# Antibody Fv variants against GimC subunit beta

The target is the beta subunit of GimC, the chaperone also called prefoldin, from an archaeon of the TACK group. The site spans two helical stretches, where leucines and alanines lie among glutamates and lysines.

Target sequence, possibly a single domain: MRMSSEDFLQAKAEELLNELNQVATQLASLKAEYSSIEEALNRLEKLGDVDEVFERIGVIYVKRDRESVIVELKAAKEALETTIKSLEKKERDLRETLNRMLQPTQGS

Starting Fv: VH: QVQLQQWGAGLLKPSETLSLTCAVYGGSFSYFAWSWIRQPPGKGLEWIGEIDFRGQTNYNPSLKSRVTMSVDTSKNQFSLKVSSVTAADTAVYFCARSLFNQPLMDVWGKGTTVTVSS VL: QSVLTQPPSASGTPGQRVSISCSGSSSLIFLSFVWWYQQLPGTAPKLLIFDDDERPSGVPDRFSGSKSGTSASLAISGLRSEDEADYYCAAGEFSTGVAVFGTGTKVTVL

This is the structural model for those sequences.
Amino acid sequence: MRMSSEDFLQAKAEELLNELNQVATQLASLKAEYSSIEEALNRLEKLGDVDEVFERIGVIYVKRDRESVIVELKAAKEALETTIKSLEKKERDLRETLNRMLQPTQGS
Amino acid sequence: QVQLQQWGAGLLKPSETLSLTCAVYGGSFSYFAWSWIRQPPGKGLEWIGEIDFRGQTNYNPSLKSRVTMSVDTSKNQFSLKVSSVTAADTAVYFCARSLFNQPLMDVWGKGTTVTVSS
Amino acid sequence: QSVLTQPPSASGTPGQRVSISCSGSSSLIFLSFVWWYQQLPGTAPKLLIFDDDERPSGVPDRFSGSKSGTSASLAISGLRSEDEADYYCAAGEFSTGVAVFGTGTKVTVL
């Protein structure tokens, strides 16, 4: 039995909407982490004559060299920028696909 | 800038455990996942699995019962163990960096040849 | 059971355009990103295309990726002898995070 084109499009639209929700949730989480890293870098750069800081690992804190932590956080910030940009592209692509599926003259 | 260097025993007998290690240089260990991929002689690429810096794993379902991965964050290293090897496990094994939340590899090690004698 | 299927081989003469297809499920292609890798003989794979159609720095613009429905494609325009290699598509299943490599395509320059 062949699905009607309307039934097929409805099923694909629901699949796309679920994917968009998952991408939006992932983006929100990654952007929050990015903001946390930005805040940490800002505070570390303003500390003045502090050579060592503590990094939280689970329930313990480990002493770390301040400059090493700054280098690591800058690298992590760049990694998050890349991932966020990629997922923002995915969100746009899925929205465009959904819009094309809902156009009367653009059914495929 | 990120470089991966890998090592481990290259010749094994059947039933032994394969053990490989990969060290990460020149970049963050956090916010990535760390992958292992293998390629039997003359064959295609097979993803084995990944582990993130917190120790969370995701394994190829076809290998899951025999695979264990671990991290050592103090050394920026991650490791692969494959138990109960047979000749079918003969391959070049690559370590790689995967992007966070996108399990695809953007930086690769040079590979380690593992041969399981029969 | 997820599979990404590629033709086993493709060939062309220098200057021609060669296309390599990659077919799979909706969860691997339509709802996810497709990546492409080039593997020269005796070397590790190298990232060639990411996120369906993006080129990393240093990859010539004669390599391009595209995607439609549950099929992705790598095109090599202006084929050169140095393009003789194995090519793999790859994707991650979105909800499980399981990565899958395509079956591989050997490109021969005649």

Numbering is sequential along each chain, and VH and VL mark the binder's residues. Nothing here is measured in a lab: the structures are predictions, and every outcome is judged from a computed interface.

## Trial 1: VH Phe100Tyr + VH Gln102Val

VH Phe100Tyr + VH Gln102Val is predicted to diminish binding relative to the start, which remains the reference, meaning the best design so far. In CDR-H3, VH Phe100 rests against target Leu30 and VH Gln102 hydrogen-bonds to target Ser86. A valine side chain cannot make that bond, but the variant has no reliable pose to show the cause.

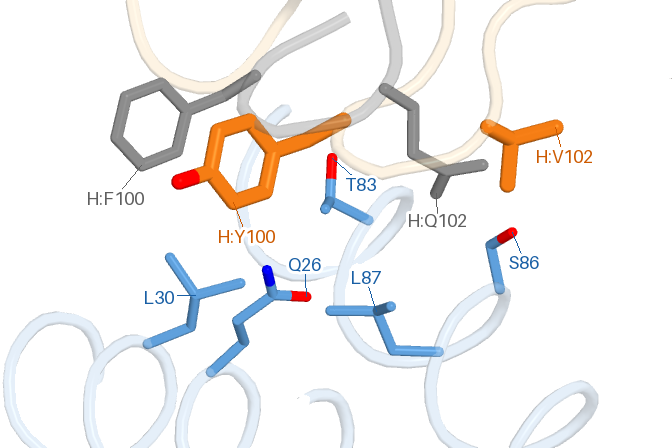
VH Phe100Tyr + VH Gln102Val, with old side chains gray, new ones orange and target residues blue, including Leu30, Ser86 and Leu87. Here and below, any dashes link polar atoms that lie close in one sampled model; the text goes by what most predictions agree on, which may be fewer bonds.

## Trial 2: VH Phe100Ala + VL Phe94Asp

Predicted binding is weaker with VH Phe100Ala + VL Phe94Asp. In the reference, the VH ring covers target Leu30, and the VL ring, in CDR-L3, lies on target Glu19 and Gln22. The variant's placement is uncertain, but losing both rings and bringing an acid near Glu19 could each be costly.

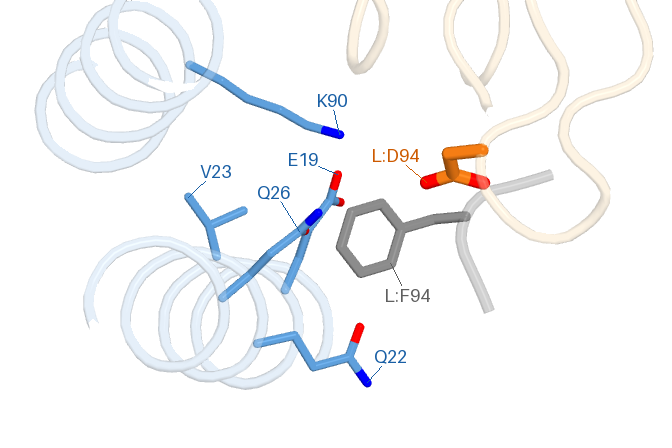
VL Phe94Asp with target Glu19, Gln22, Val23 and Gln26.

## Trial 3: VH Phe100Tyr + VL Asp51Asn

The VH Phe100Tyr + VL Asp51Asn variant is expected to be a weaker binder. VL Asp51, in CDR-L2, hydrogen-bonds to target Ser86 and has a backbone hydrogen bond with Lys89. Removing its charge beside a lysine may hurt, though the new contacts cannot be established.

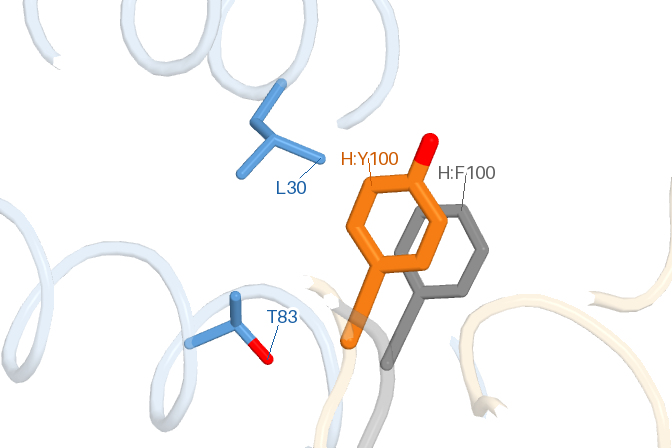
VH Phe100Tyr with target Leu30 and Thr83.

## Trial 4: VH Asn101Thr + VL Phe33Gly

VH Asn101Thr + VL Phe33Gly is predicted to diminish binding. VH Asn101 only grazes target Gln26 and Leu30, whereas VL Phe33, in CDR-L1, lies against target Ser86 and Lys90. No dependable pose emerges; glycine plausibly leaves a gap and loosens the loop.

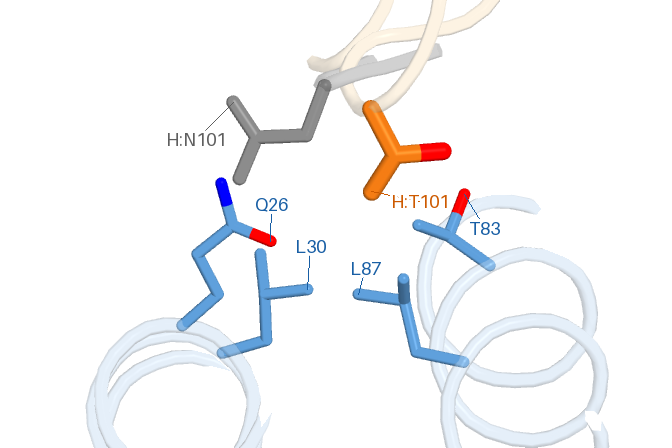
VH Asn101Thr, overlaid on the reference pose, with target Gln26, Leu30, Thr83 and Leu87.

## Trial 5: VH Gln102Asp + VL Phe33Asp

With VH Gln102Asp + VL Phe33Asp, predicted binding is weaker. Both original residues contact target Ser86, and the ring also meets Lys90. Aspartate could pair with that lysine, but partly burying two acids may cost more than it returns. The modelled complex is too uncertain to confirm this.

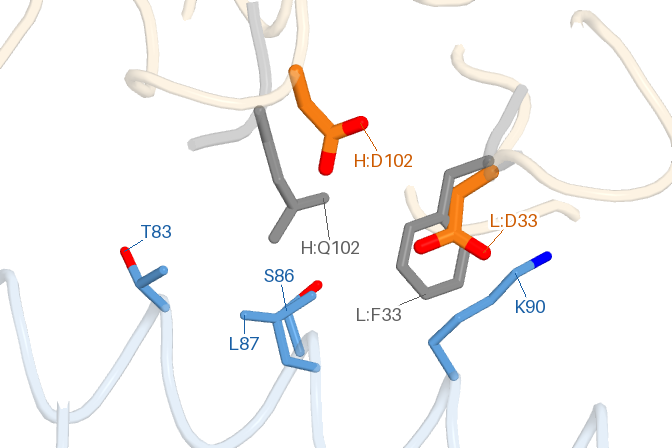
VH Gln102Asp + VL Phe33Asp, overlaid on the reference pose, with target Ser86, Leu87 and Lys90.

## Trial 6: VL Leu31Arg + VL Phe33Asp

VL Leu31Arg + VL Phe33Asp is expected to give a weaker binder. VL Leu31 sits against target Glu15 and shares a backbone hydrogen bond with Lys90. The new charges look complementary to Glu15 and Lys90, yet the variant finds no convincing pose, suggesting that nonpolar packing serves this part of CDR-L1 better.

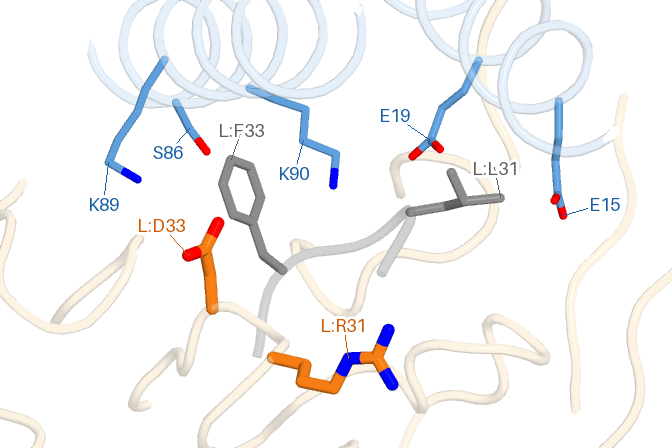
VL Leu31Arg + VL Phe33Asp with target Glu15, Glu19, Ser86 and Lys90.

## Trial 7: VL Leu31Phe + VL Asp51Gln

VL Leu31Phe + VL Asp51Gln is predicted to diminish binding. A rigid ring may crowd target Glu15, while the longer, neutral glutamine may misalign the bond to target Ser86. Without a trustworthy pose, both explanations are conjecture.

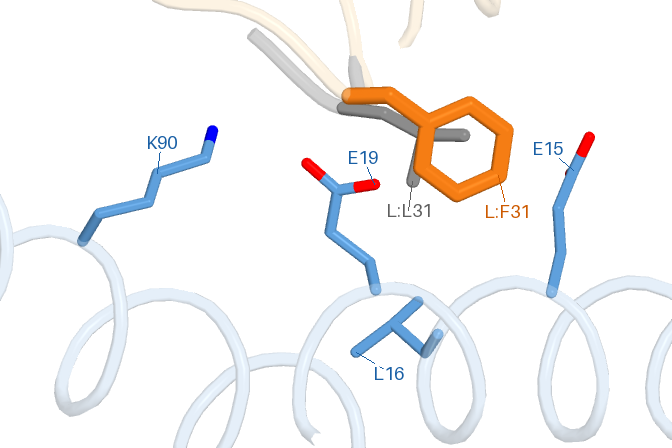
VL Leu31Phe, overlaid on the reference pose, with target Glu15, Leu16, Glu19 and Lys90.

## Trial 8: VH Tyr31Arg + VH Asn101Leu

Predicted binding is weaker for VH Tyr31Arg + VH Asn101Leu. VH Tyr31, in CDR-H1, hydrogen-bonds to target Glu33 and nestles against it, Ile37, Ala76 and Leu80. Arginine probably suits this largely nonpolar patch poorly, but the variant cannot be placed reliably, and the leucine may also contribute.

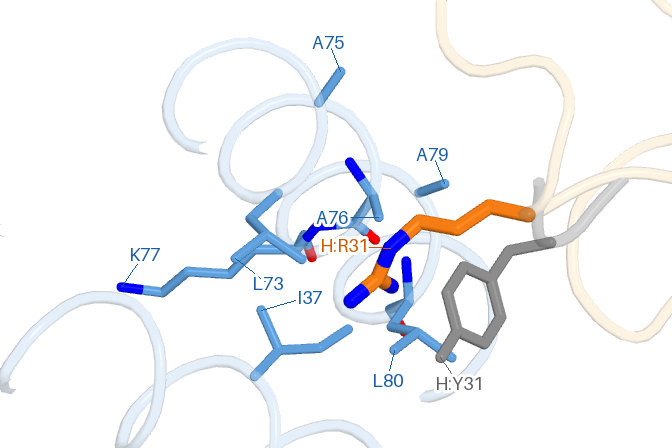
VH Tyr31Arg, overlaid on the reference pose, with target Ile37, Ala76, Ala79 and Leu80.

## Trial 9: VH Phe32Tyr + VH Phe100Tyr

VH Phe32Tyr + VH Phe100Tyr is predicted to boost binding greatly, and this variant becomes the reference. The rings keep their respective target partners, Ala79 and Leu30, while VH Asn101 gains contact with target Leu87.

Tyrosine preserves aromatic packing and adds a hydroxyl that may suit a partly exposed position, although the contacts hardly explain so large a gain. VH Phe100Tyr also appears in trials 1 and 3, so it does not ensure improvement, and neither swap is tested alone.

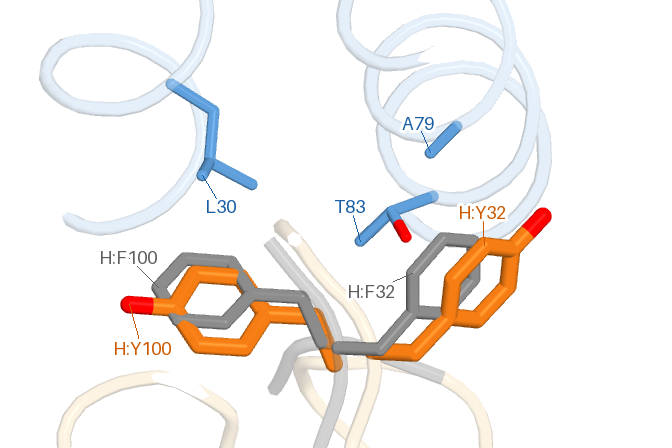
VH Phe32Tyr + VH Phe100Tyr with target Leu30, Ala79 and Thr83.

## Trial 10: VH Tyr32Ile + VH Tyr100Thr

The VH Tyr32Ile + VH Tyr100Thr variant is expected to be a much weaker binder than the new reference. Its pose is unresolved, but short, beta-branched side chains probably cannot cover target Ala79 and Leu30 as the rings do.

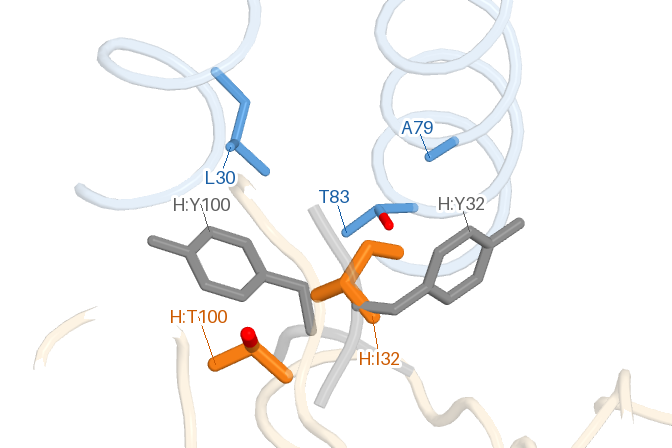
VH Tyr32Ile + VH Tyr100Thr with target Leu30, Ala79 and Thr83.

## Trial 11: VL Ser32Ile + VL Asp51Ser

With VL Ser32Ile + VL Asp51Ser, predicted binding is far weaker. VL Ser32 only brushes target Lys90, and isoleucine may be too bulky there; serine at VL 51 gives up the charge near target Ser86 and Lys89. No firm pose is available. Asparagine, glutamine and serine at VL 51 all accompany losses, hinting that the acid matters, though each comes with a second swap.

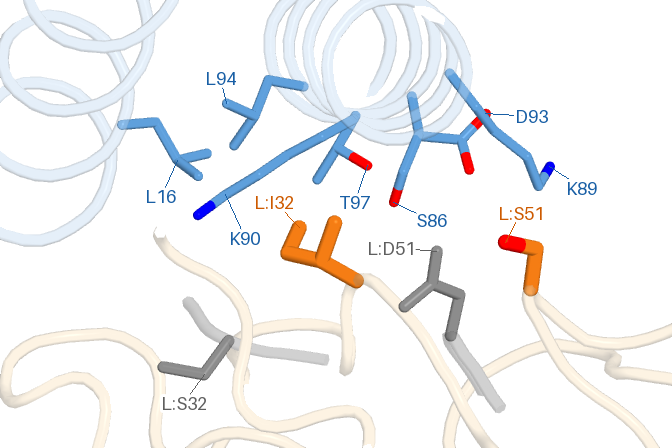
VL Ser32Ile + VL Asp51Ser with target Ser86, Lys89, Lys90 and Asp93.

## Trial 12: VH Tyr32Leu + VL Phe30Trp

VH Tyr32Leu + VL Phe30Trp is predicted to diminish binding sharply. Leucine still meets target Ala79. In CDR-L1, tryptophan keeps target Thr97 but trades Leu16 for Met101, and VH Asn101 shifts its packing from target Leu87 to Gln26. The loss may reflect the missing VH ring, or a VL ring that no longer bridges the two helices.

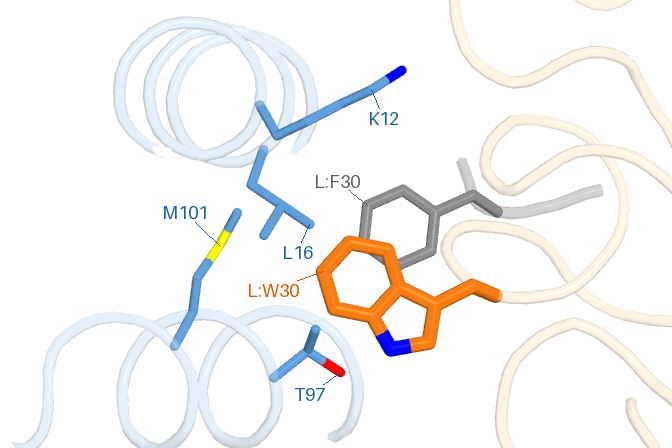
VL Phe30Trp with target Lys12, Leu16, Thr97 and Met101.

## Trial 13: VH Gln102Val + VL Glu93Leu

The VH Gln102Val + VL Glu93Leu variant is expected to be a stronger binder and becomes the reference. Valine exchanges the hydrogen bond to target Ser86 for nonpolar contact with Leu87. VL Glu93, in CDR-L3, has no consistent partner, whereas leucine lies along target Glu19, possibly also easing repulsion between acids.

Elsewhere, VH Leu99 meets target Thr82 and VH Tyr100 gains a backbone hydrogen bond with Thr83. VH Asn101 leaves target Leu87 and touches Gln26 instead of hydrogen-bonding to it, while VH Ser28 loses target Ala75. The same valine accompanies a loss in trial 1, so the gain may depend on the leucine or the changed background.

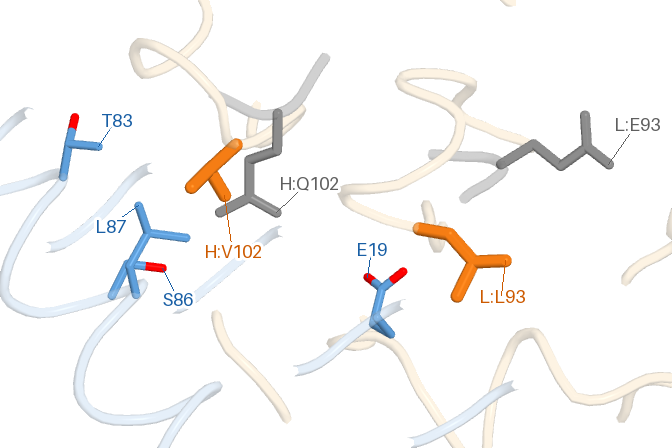
VH Gln102Val + VL Glu93Leu with target Glu19, Thr83, Ser86 and Leu87.

## Trial 14: VH Val102Thr + VL Phe30Val

VH Val102Thr + VL Phe30Val leaves predicted binding about the same, and the reference stands. Threonine only skims target Ser86 and Leu87, while the VL valine loses target Leu16 and scarcely reaches Thr97. Close packing at these positions appears dispensable here, which makes the lost Leu16 contact a less likely explanation for trial 12.

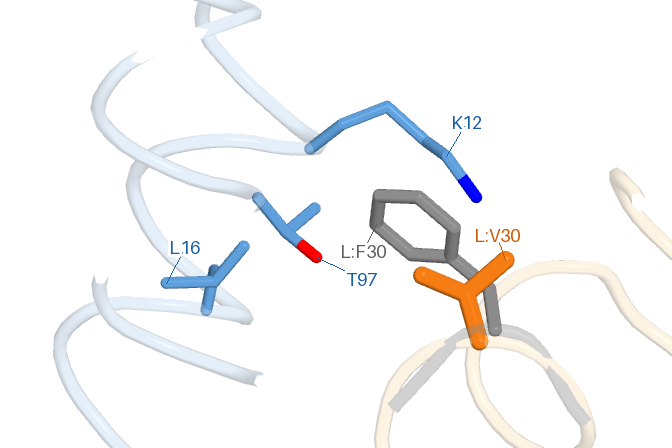
VL Phe30Val with target Lys12, Leu16 and Thr97.

## Trial 15: VH Tyr31Phe + VH Tyr32Phe

For VH Tyr31Phe + VH Tyr32Phe, predicted binding is much weaker. The rings retain their contacts with target Ile37, Ala76, Leu80 and Ala79. However, VH 31 loses its hydrogen bond to target Glu33, and the backbone bond between VH Tyr100 and target Thr83 disappears. Only two hydroxyls are removed, so at least one appears important.

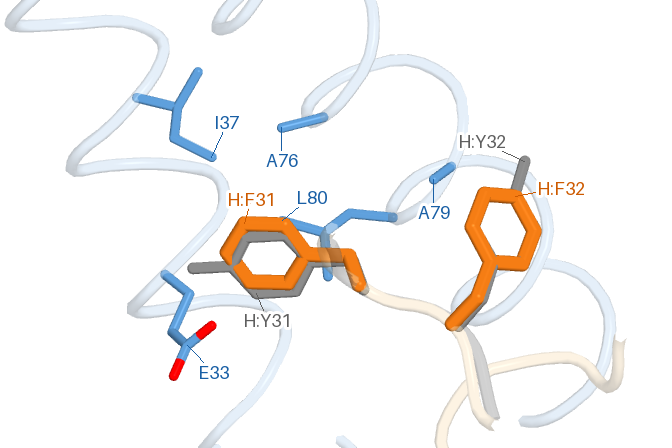
VH Tyr31Phe + VH Tyr32Phe with target Glu33, Ile37, Ala76, Ala79 and Leu80.

## VH Phe32Tyr + VH Phe100Tyr + VH Gln102Val + VL Glu93Leu

The best design overall carries the swaps from trials 9 and 13. Its interface is modelled with confidence, and it is expected to be a far stronger binder than the start.

Final Fv: VH: QVQLQQWGAGLLKPSETLSLTCAVYGGSFSYYAWSWIRQPPGKGLEWIGEIDFRGQTNYNPSLKSRVTMSVDTSKNQFSLKVSSVTAADTAVYFCARSLYNVPLMDVWGKGTTVTVSS VL: QSVLTQPPSASGTPGQRVSISCSGSSSLIFLSFVWWYQQLPGTAPKLLIFDDDERPSGVPDRFSGSKSGTSASLAISGLRSEDEADYYCAAGLFSTGVAVFGTGTKVTVL

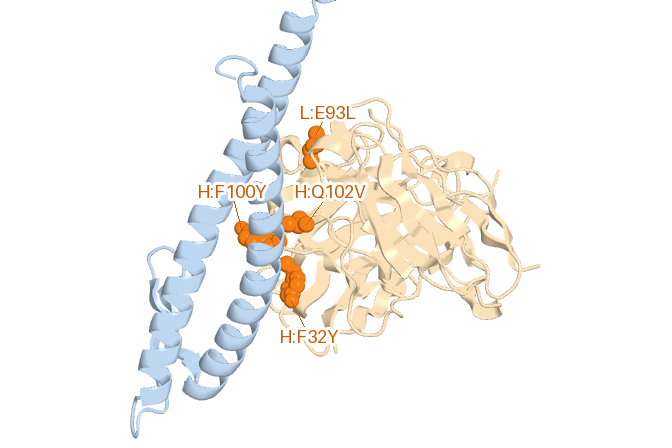
The final complex, with the target pale blue, the binder pale orange and side chains that differ from the start as orange spheres.

## What this target wants from a binder

Because every trial pairs two swaps, preferences at single positions are inferences. On VH, the predictions favor tyrosines: Tyr31 bonding to target Glu33 beside Ile37, Ala76 and Leu80, Tyr32 over target Ala79, and Tyr100 over target Leu30. They also favor VH Val102 near target Leu87 together with VL Leu93 along target Glu19, although threonine at VH 102 is tolerated alongside valine at VL 30.

On VL, they favor keeping Leu31 against target Glu15 and Leu16, Phe33 against target Lys89 and Lys90, and Phe94 against target Gln22, Val23 and Gln26. VL Asp51 supplies hydrogen bonds with target Ser86 and Lys89. Salt bridges from VL Asp53 and Glu54 to target Lys89, and from VH Arg54 to target Glu33, are modelled but untested by any swap.

The predictions argue against stripping both CDR-H1 hydroxyls, shrinking the rings at VH 32 and 100, neutralizing VL Asp51, or putting charges at VL 31, 33 and 94, even where an opposite charge lies nearby on the target.